# A nanobody against a bacterial chemotaxis protein

The target is a chemotaxis protein from bacteria, possibly a single domain of it. The site is a helical surface where acidic side chains lie beside aromatic and aliphatic ones.

Target sequence: MVTEHRNELNERIDKIEAAYEYMLAYAAQGIESSVGTTQGQEVTAFLHDIETALDGLAGVVTAVAEAKNAEVVDTYRSFIDALETDALKTLGAVRLVLAQGSISSLLIDNLNASIHLRALLTDLFVFDEALK

Starting nanobody (VHH): QVQLVESGGGLVQAGGSLRLSCAASGYTFSSGTTGWYRQAPGKERELVAGIAGKSGTTYYADSVKGRFTISRDNAKNTVYLQMNSLKPEDTAVYYCAALDLRRGFPRYWGQGTQVTVSS

Predicted structure:
């Protein structure tokens, strides 16, 4: 049970992390239009991976905290709420990008520069280290 | 101090193979994402392959898919790039780079290793 929730959290973090590295690479390539390109298909797939990884993420984080020590979950509540807010902001930005007919390197560069994704990753890594 | 040191470059005939290594000190590759980049004369540095820290999920530039394989040995704290079916257009200085997600996203670079593919 503890291992199951921990494995799920790890898989979600890995999806977000892999997508972020690909998006850094995509931003560096000077692509003006994603339409009909392999790179456009790949960046779209990675953006959907982020959507998948964010679905119910605060619940997974809460479950890991409960499994570690249910007695202190209330202590962690403010942090988990902040993480959920960062996840929602990240999701909104990702969906804005996915709604475009074409995804340029400049658009992805601006997404990468937004604080939301970096804040979310930092939240996840702080949590992951704190509850080891 | 973080140091990334590439090795394994050299001169090889077209169709040949090379294996590049990137050893780290002061940084653990499983803690962040790692990529191999290359820079040919007169061109900008481009990402060739990457590997995610925790999952080991990999990705590749179109120009190398099916020919290059990135891998990581956590026990040796080393990342590899196996390069098969090499072509003259693969000639470049190859750099190992890491993005440290756990220290506020600094990017570290190695010094580079030359790969030259003769026709």
């Amino acid at each position: 049970m503890v291992t199951e929730h921990r494995n799920e959290l790890n898989e979600r973090i890995d999806k977000i992390e892999a997508a972020y590295e690909y998006m850094l690479a995509y931003a560096a390539q000077g692509i003006e239009s994603s339409v009909g390109t392999t790179q456009g298909q790949e960046v779209t797939a990675f953006l959907h991976d982020i959507e998948t990884a964010l679905d119910g993420l605060a619940g997974v984080v809460t479950a890991v905290a409960e499994a570690k020590n249910a007695e202190v979950v209330d202590t962690y509540r403010s942090f988990i709420d902040a993480l959920e807010t960062d996840a929602l902001k990240t999701l909104g930005a990702v969906r804005l990008v996915l709604a475009q007919g074409s995804i340029s390197s400049l658009l992805i560069d601006n997404l990468n520069a937004s604080i939301h994704l970096r804040a979310l990753l930092t939240d996840l890594f702080v949590f992951d280290e704190a509850l080891k | 101090q973080v140091q990334l040191v590439e090795s394994g470059g050299g001169l090889v005939q077209a169709g040949g193979s090379l294996r590049l290594s990137c050893a780290a000190s002061g940084y653990t590759f499983s803690s962040g994402t790692t990529g191999w980049y290359r820079q040919a004369p007169g061109k900008e540095r481009e990402l060739v392959a990457g590997i995610a820290g925790k999952s080991g999920t990999t990705y590749y530039a179109d120009s190398v898919k099916g020919r290059f394989t990135i891998s990581r040995d956590n026990a040796k704290n080393t990342v590899y790039l196996q390069m098969n079916s090499l072509k003259p257009e693969d000639t470049a200085v190859y750099y190992c780079a890491a993005l440290d997600l756990r220290r506020g996203f600094p990017r570290y670079w190695g010094q580079g290793t030359q790969v030259t593919v003769s026709s």

Residues are numbered sequentially along each chain, without an antibody numbering scheme. All structures and outcomes here are model predictions, and experiments might show different effects on binding. Each variant mutates the nanobody and is compared with the parent sequence, the best design up to that point.

## The three loops and the acidic surface

What does T33N do in CDR1? The variant is level with the parent sequence by the score. Threonine packs against target E17 and E21 and hydrogen-bonds to E21. Asparagine stays against E17 and bonds to its backbone instead, so one polar contact seems to replace another. T33 stays.

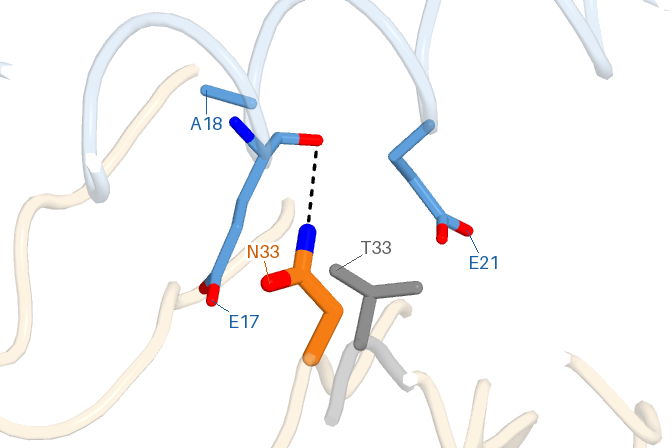
T33N near target E17, A18 and E21, with the old side chain gray, the new one orange and target residues blue. Here and below, any dashes link polar atoms that lie close in one sampled model; the description keeps to bonds found in a majority of the models.

How does R102Y fare in CDR3? The score is essentially unchanged. Both side chains rest on target F125, but tyrosine cannot make arginine's salt bridge with target D128. That bridge appears dispensable, though the mutation is not adopted.

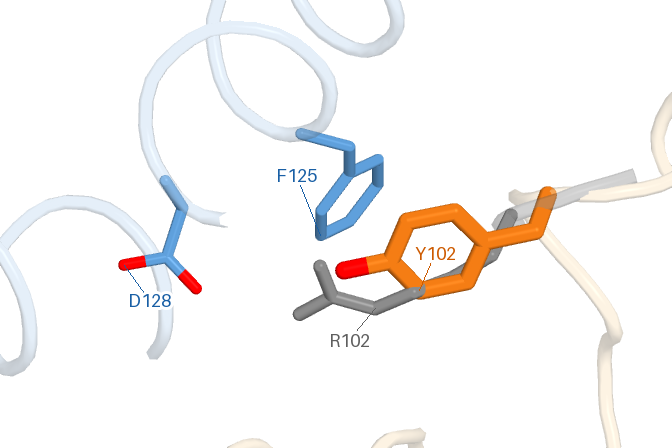
R102Y beside target F125 and D128.

What follows from combining T33A and Y59K? The variant is far inferior by the score, and its placement is uncertain. Alanine lacks the hydroxyl that T33 offers target E21, while lysine replaces a CDR2 ring that lies against target Y22. Either loss could be responsible.

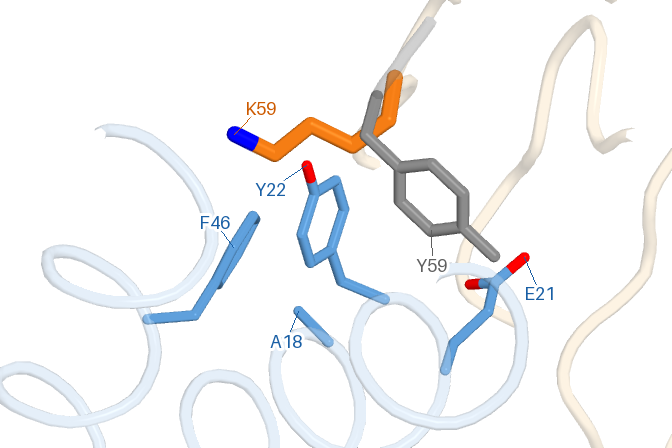
Y59K among target A18, E21, Y22 and F46.

Does G53D in CDR2 change the ranking? By the score, the two designs are about equal. Glycine makes a backbone hydrogen bond to target E17, whereas aspartate finds no lasting contact. The contacts do not explain why this costs so little, and G53 remains.

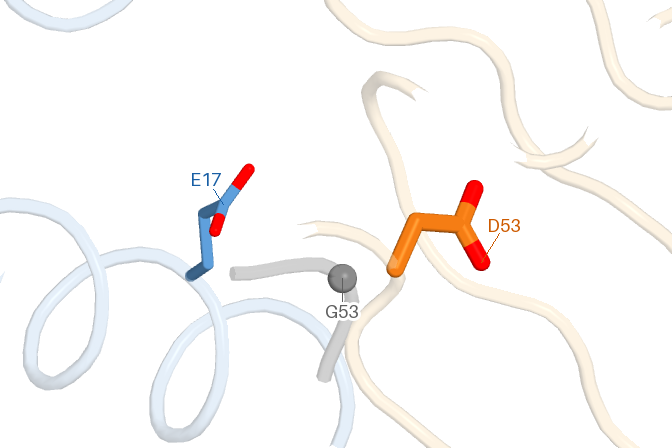
G53D next to target E17.

What about K54Y together with F105L? This pair is inferior by the score and gives no reliable pose. It removes the CDR2 lysine's salt bridge to target D128 and shrinks a CDR3 side chain that touches target Y20, R118 and L121. The effects cannot be separated.

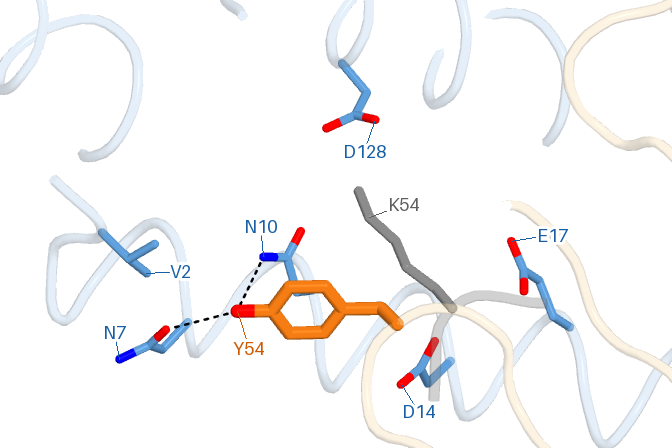
K54Y with target V2, N7, N10, D14, E17 and D128.

How do L99M and R102Y behave together in CDR3? The score marks the variant as inferior, and it cannot be placed with confidence. Because R102Y alone is neutral, suspicion falls on L99M or the combination. Branched leucine may fit against target Y20 better than flexible methionine does.

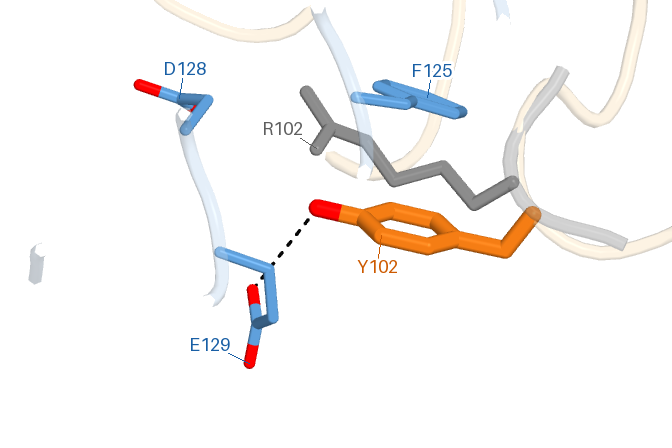
R102Y near target F125, D128 and E129.

What happens with Y59D and L99Y? The result is far inferior by the score, with no dependable pose. The parent sequence uses these positions to pack on target Y22 and Y20, respectively. Aspartate brings negative charge to an acidic surface, and tyrosine may be too bulky at 99, but neither is isolated.

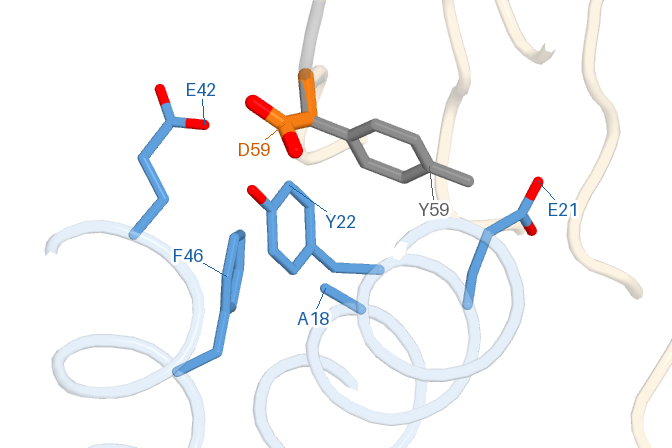
Y59D, laid onto the parent's pose, with target A18, E21, Y22, E42 and F46.

And Y59R alone? It is inferior by the score and leaves the binding mode unresolved. Positive charge might seem suited to this target, but the binder's tyrosine sits against target Y22. Together with the lysine and aspartate variants, this suggests that a charged side chain is a poor substitute for the ring.

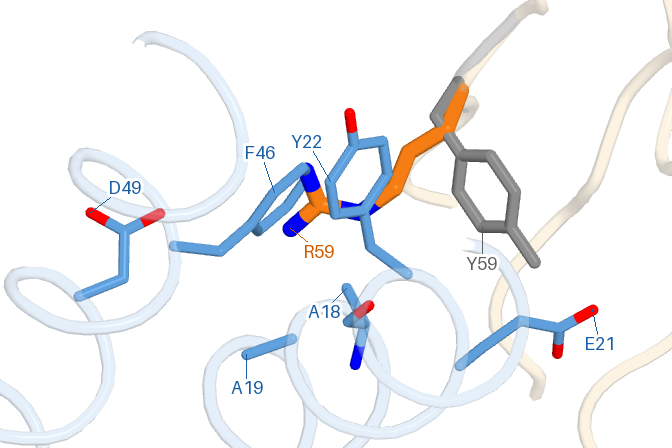
Y59R, laid onto the parent's pose, with target A18, A19, E21, Y22, F46 and D49.

## CDR2 and neighboring contacts

What is the effect of S55G? The variant is far superior by the score and becomes the parent sequence. Position 55 keeps its backbone hydrogen bond to target D14. Nearby, binder A52 now packs on D14, while binder K54 gains packing on target I13 and a backbone bond to target E17. Removing the serine side chain may let the loop settle more closely against the helix.

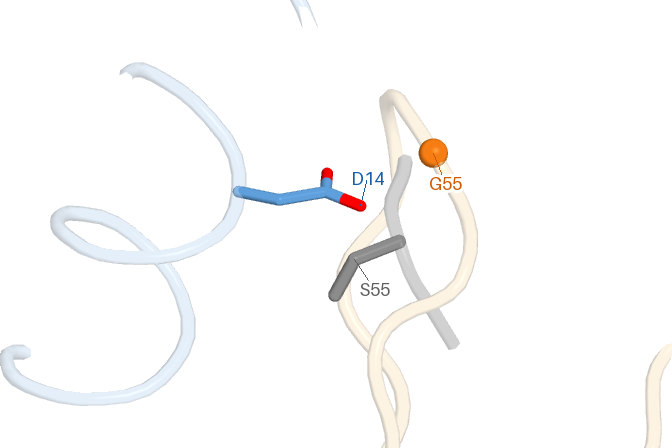
S55G beside target D14.

How does this loop respond to A52V with K54R? By the score, the variant is far inferior. Valine touches target A18 instead of D14. Arginine retains the salt bridge to target D128 and hydrogen-bonds to target N10, but lacks lysine's packing on I13 and backbone bonds to D14 and E17. Binder T33 and G53 also lose contacts with E17, suggesting that the larger pair disturbs the fit.

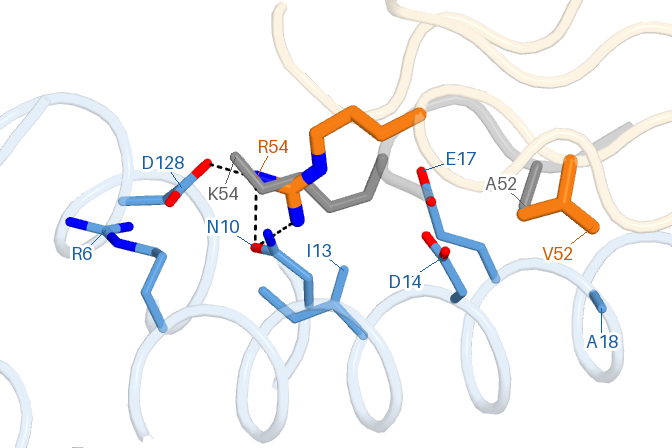
K54R and A52V with target R6, N10, I13, D14, E17, A18 and D128.

What does A52V do by itself? It too is far inferior by the score. The pose shifts, moving position 52 from target D14 to E21. Some new contacts form, but binder T33 and framework Y37 both lose their hydrogen bonds to E21. Valine's branched side chain probably needs more room than this position offers.

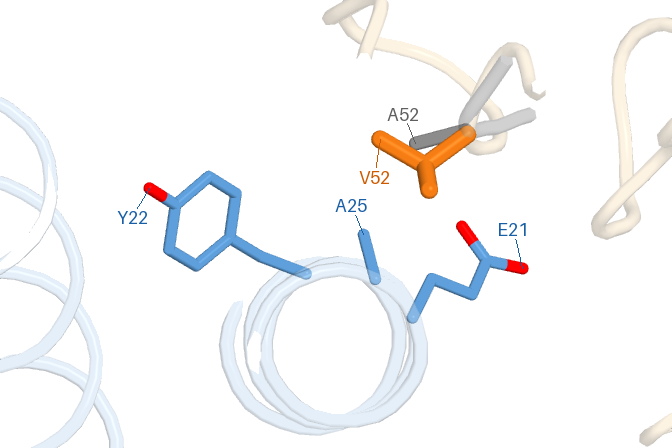
A52V, with the old binder laid onto the new pose, near target E21, Y22 and A25.

Where does R102Q leave the design? It roughly ties with the parent sequence by the score. Glutamine makes no steady contact, giving up target F125 and D128. Gains by framework L47 and D62 may offset this and small losses elsewhere. R102 stays in the parent sequence.

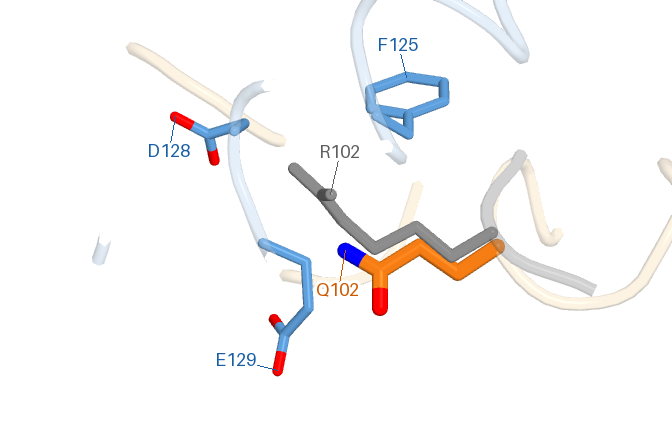
R102Q near target F125, D128 and E129.

What comes of T33K with Y59F? The pair proves far inferior by the score, and no trustworthy pose emerges. Lysine is much longer than the threonine fitted against target E17 and E21. Phenylalanine keeps the ring that now packs on target Y22 and F46, but lacks the hydroxyl that bonds to target E42. Either mutation could explain the drop.

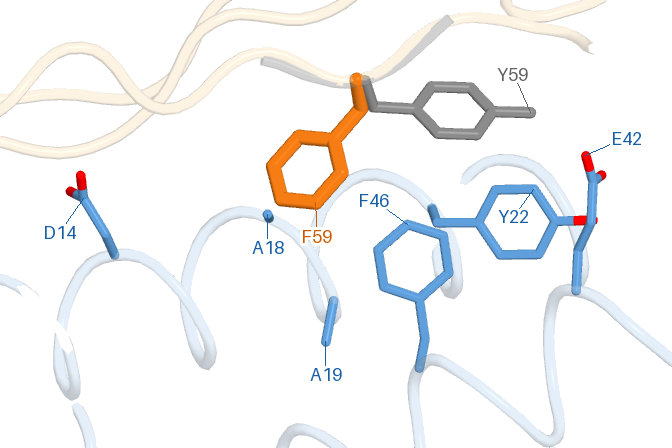
Y59F, laid onto the parent's pose, with target D14, A18, A19, Y22, E42 and F46.

## Positions around target D14 and F125

How do G55H and L101H fare together? The score rates them far inferior, with the complex poorly defined. One puts a ring into the tight approach to target D14. The other makes a CDR3 contact with target E17, Y20 and F125 more polar. Crowding and weaker hydrophobic packing are both plausible causes.

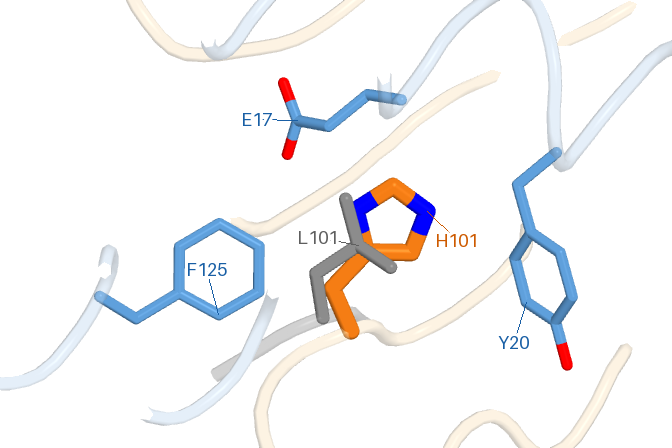
L101H with target E17, Y20 and F125.

What about G55A combined with R102Q? This variant is superior by the score, and both mutations are carried forward. Alanine preserves the backbone bond to target D14 and adds packing on target N10 and E11. Glutamine rests on target F125 without a salt bridge, and binder K54 now reaches F125 too. Since R102Q alone is neutral, the added methyl group probably contributes, at least in this pairing.

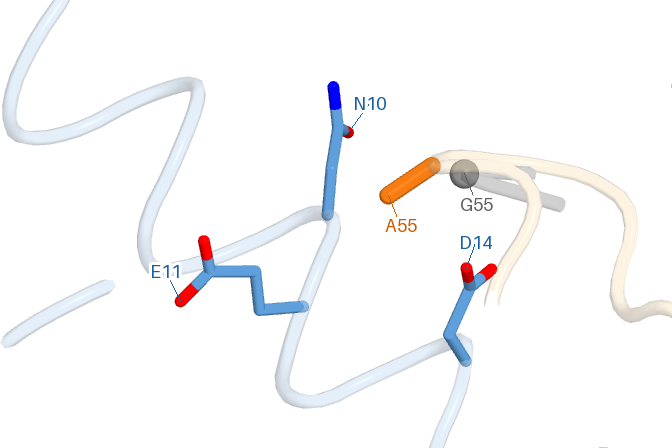
G55A with target N10, E11 and D14.

What happens if Q102R restores the arginine? The variant is far inferior by the score. The salt bridge to target D128 returns, but binder K54 loses packing on target I13 and F125, and binder Y59 loses it on target E21. Arginine and glutamine rank alike alongside G55, so the preference for glutamine seems to depend on A55.

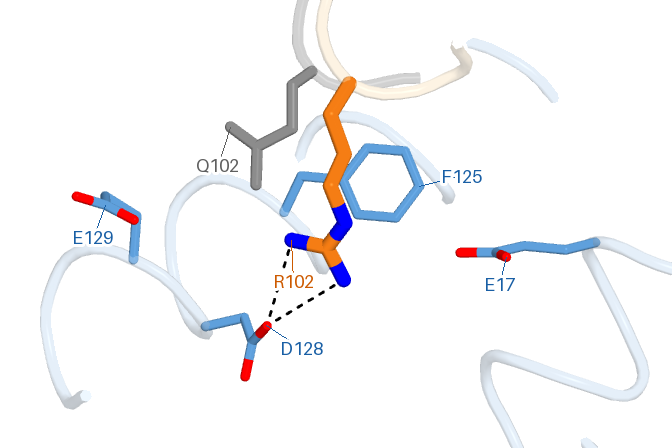
Q102R near target E17, F125, D128 and E129.

How does A52V behave in this parent sequence? Once more it is far inferior by the score, this time without a credible pose. Alanine sits against target D14, and the result again suggests little room for two more methyl groups.

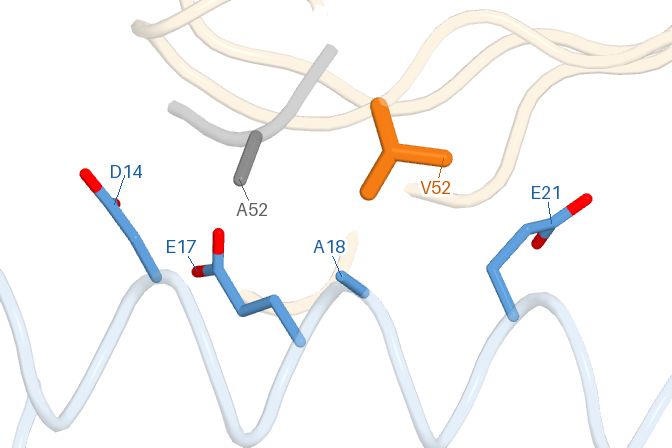
A52V with target D14, E17, A18 and E21.

What do K54R and Q102R do together? By the score, the combination is far inferior. R54 reproduces lysine's contacts, R102 bridges to target D128, and binder F105 loses its packing on target Y20. Q102R alone already causes a large drop, so this says little about K54R itself.

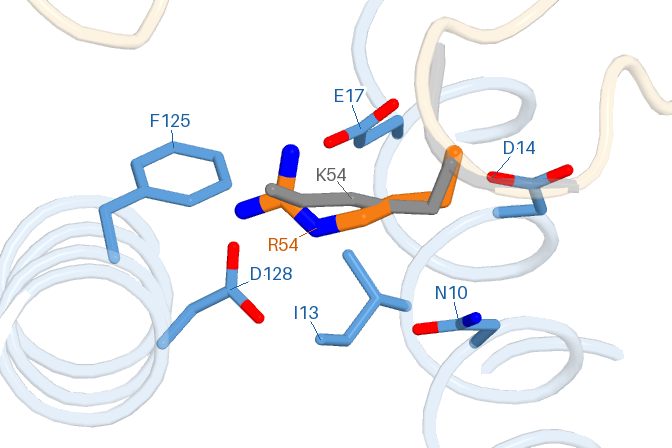
K54R with target N10, I13, D14, E17, F125 and D128.

## The interface as a whole

The best design carries S55A, reached by way of glycine, and R102Q. It is far superior to the start by the score, and its interface is predicted with confidence.

Its sequence: QVQLVESGGGLVQAGGSLRLSCAASGYTFSSGTTGWYRQAPGKERELVAGIAGKAGTTYYADSVKGRFTISRDNAKNTVYLQMNSLKPEDTAVYYCAALDLQRGFPRYWGQGTQVTVSS

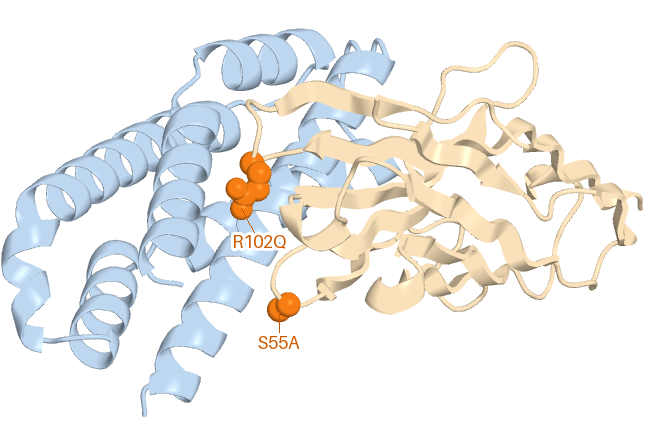
The final complex, with the target pale blue, the binder pale orange and side chains that differ from the start as orange spheres.

The predictions favor a compact CDR2 lying close to target D14 and E17, held largely by backbone hydrogen bonds from binder positions 53 to 57. This means alanine at 52 and glycine or alanine at 55, with alanine favored when paired with Q102. Binder K54 supplies both packing and a salt bridge to target D128.

Target E21 takes hydrogen bonds from binder T33, Y37 and Y59 and a salt bridge from binder R107. The predictions support a small polar residue at 33 and tyrosine at 59. Binder L99, L101 and F105 cover the hydrophobic patch of target Y20, L24, L121 and F125. Keeping them nonpolar and similar in size looks prudent, although none is mutated alone.

The changes to avoid, according to the predictions, are valine at 52, charge at 59, and arginine at 102 alongside A55. Acidic as this target is, close fit appears to count for more than an extra salt bridge.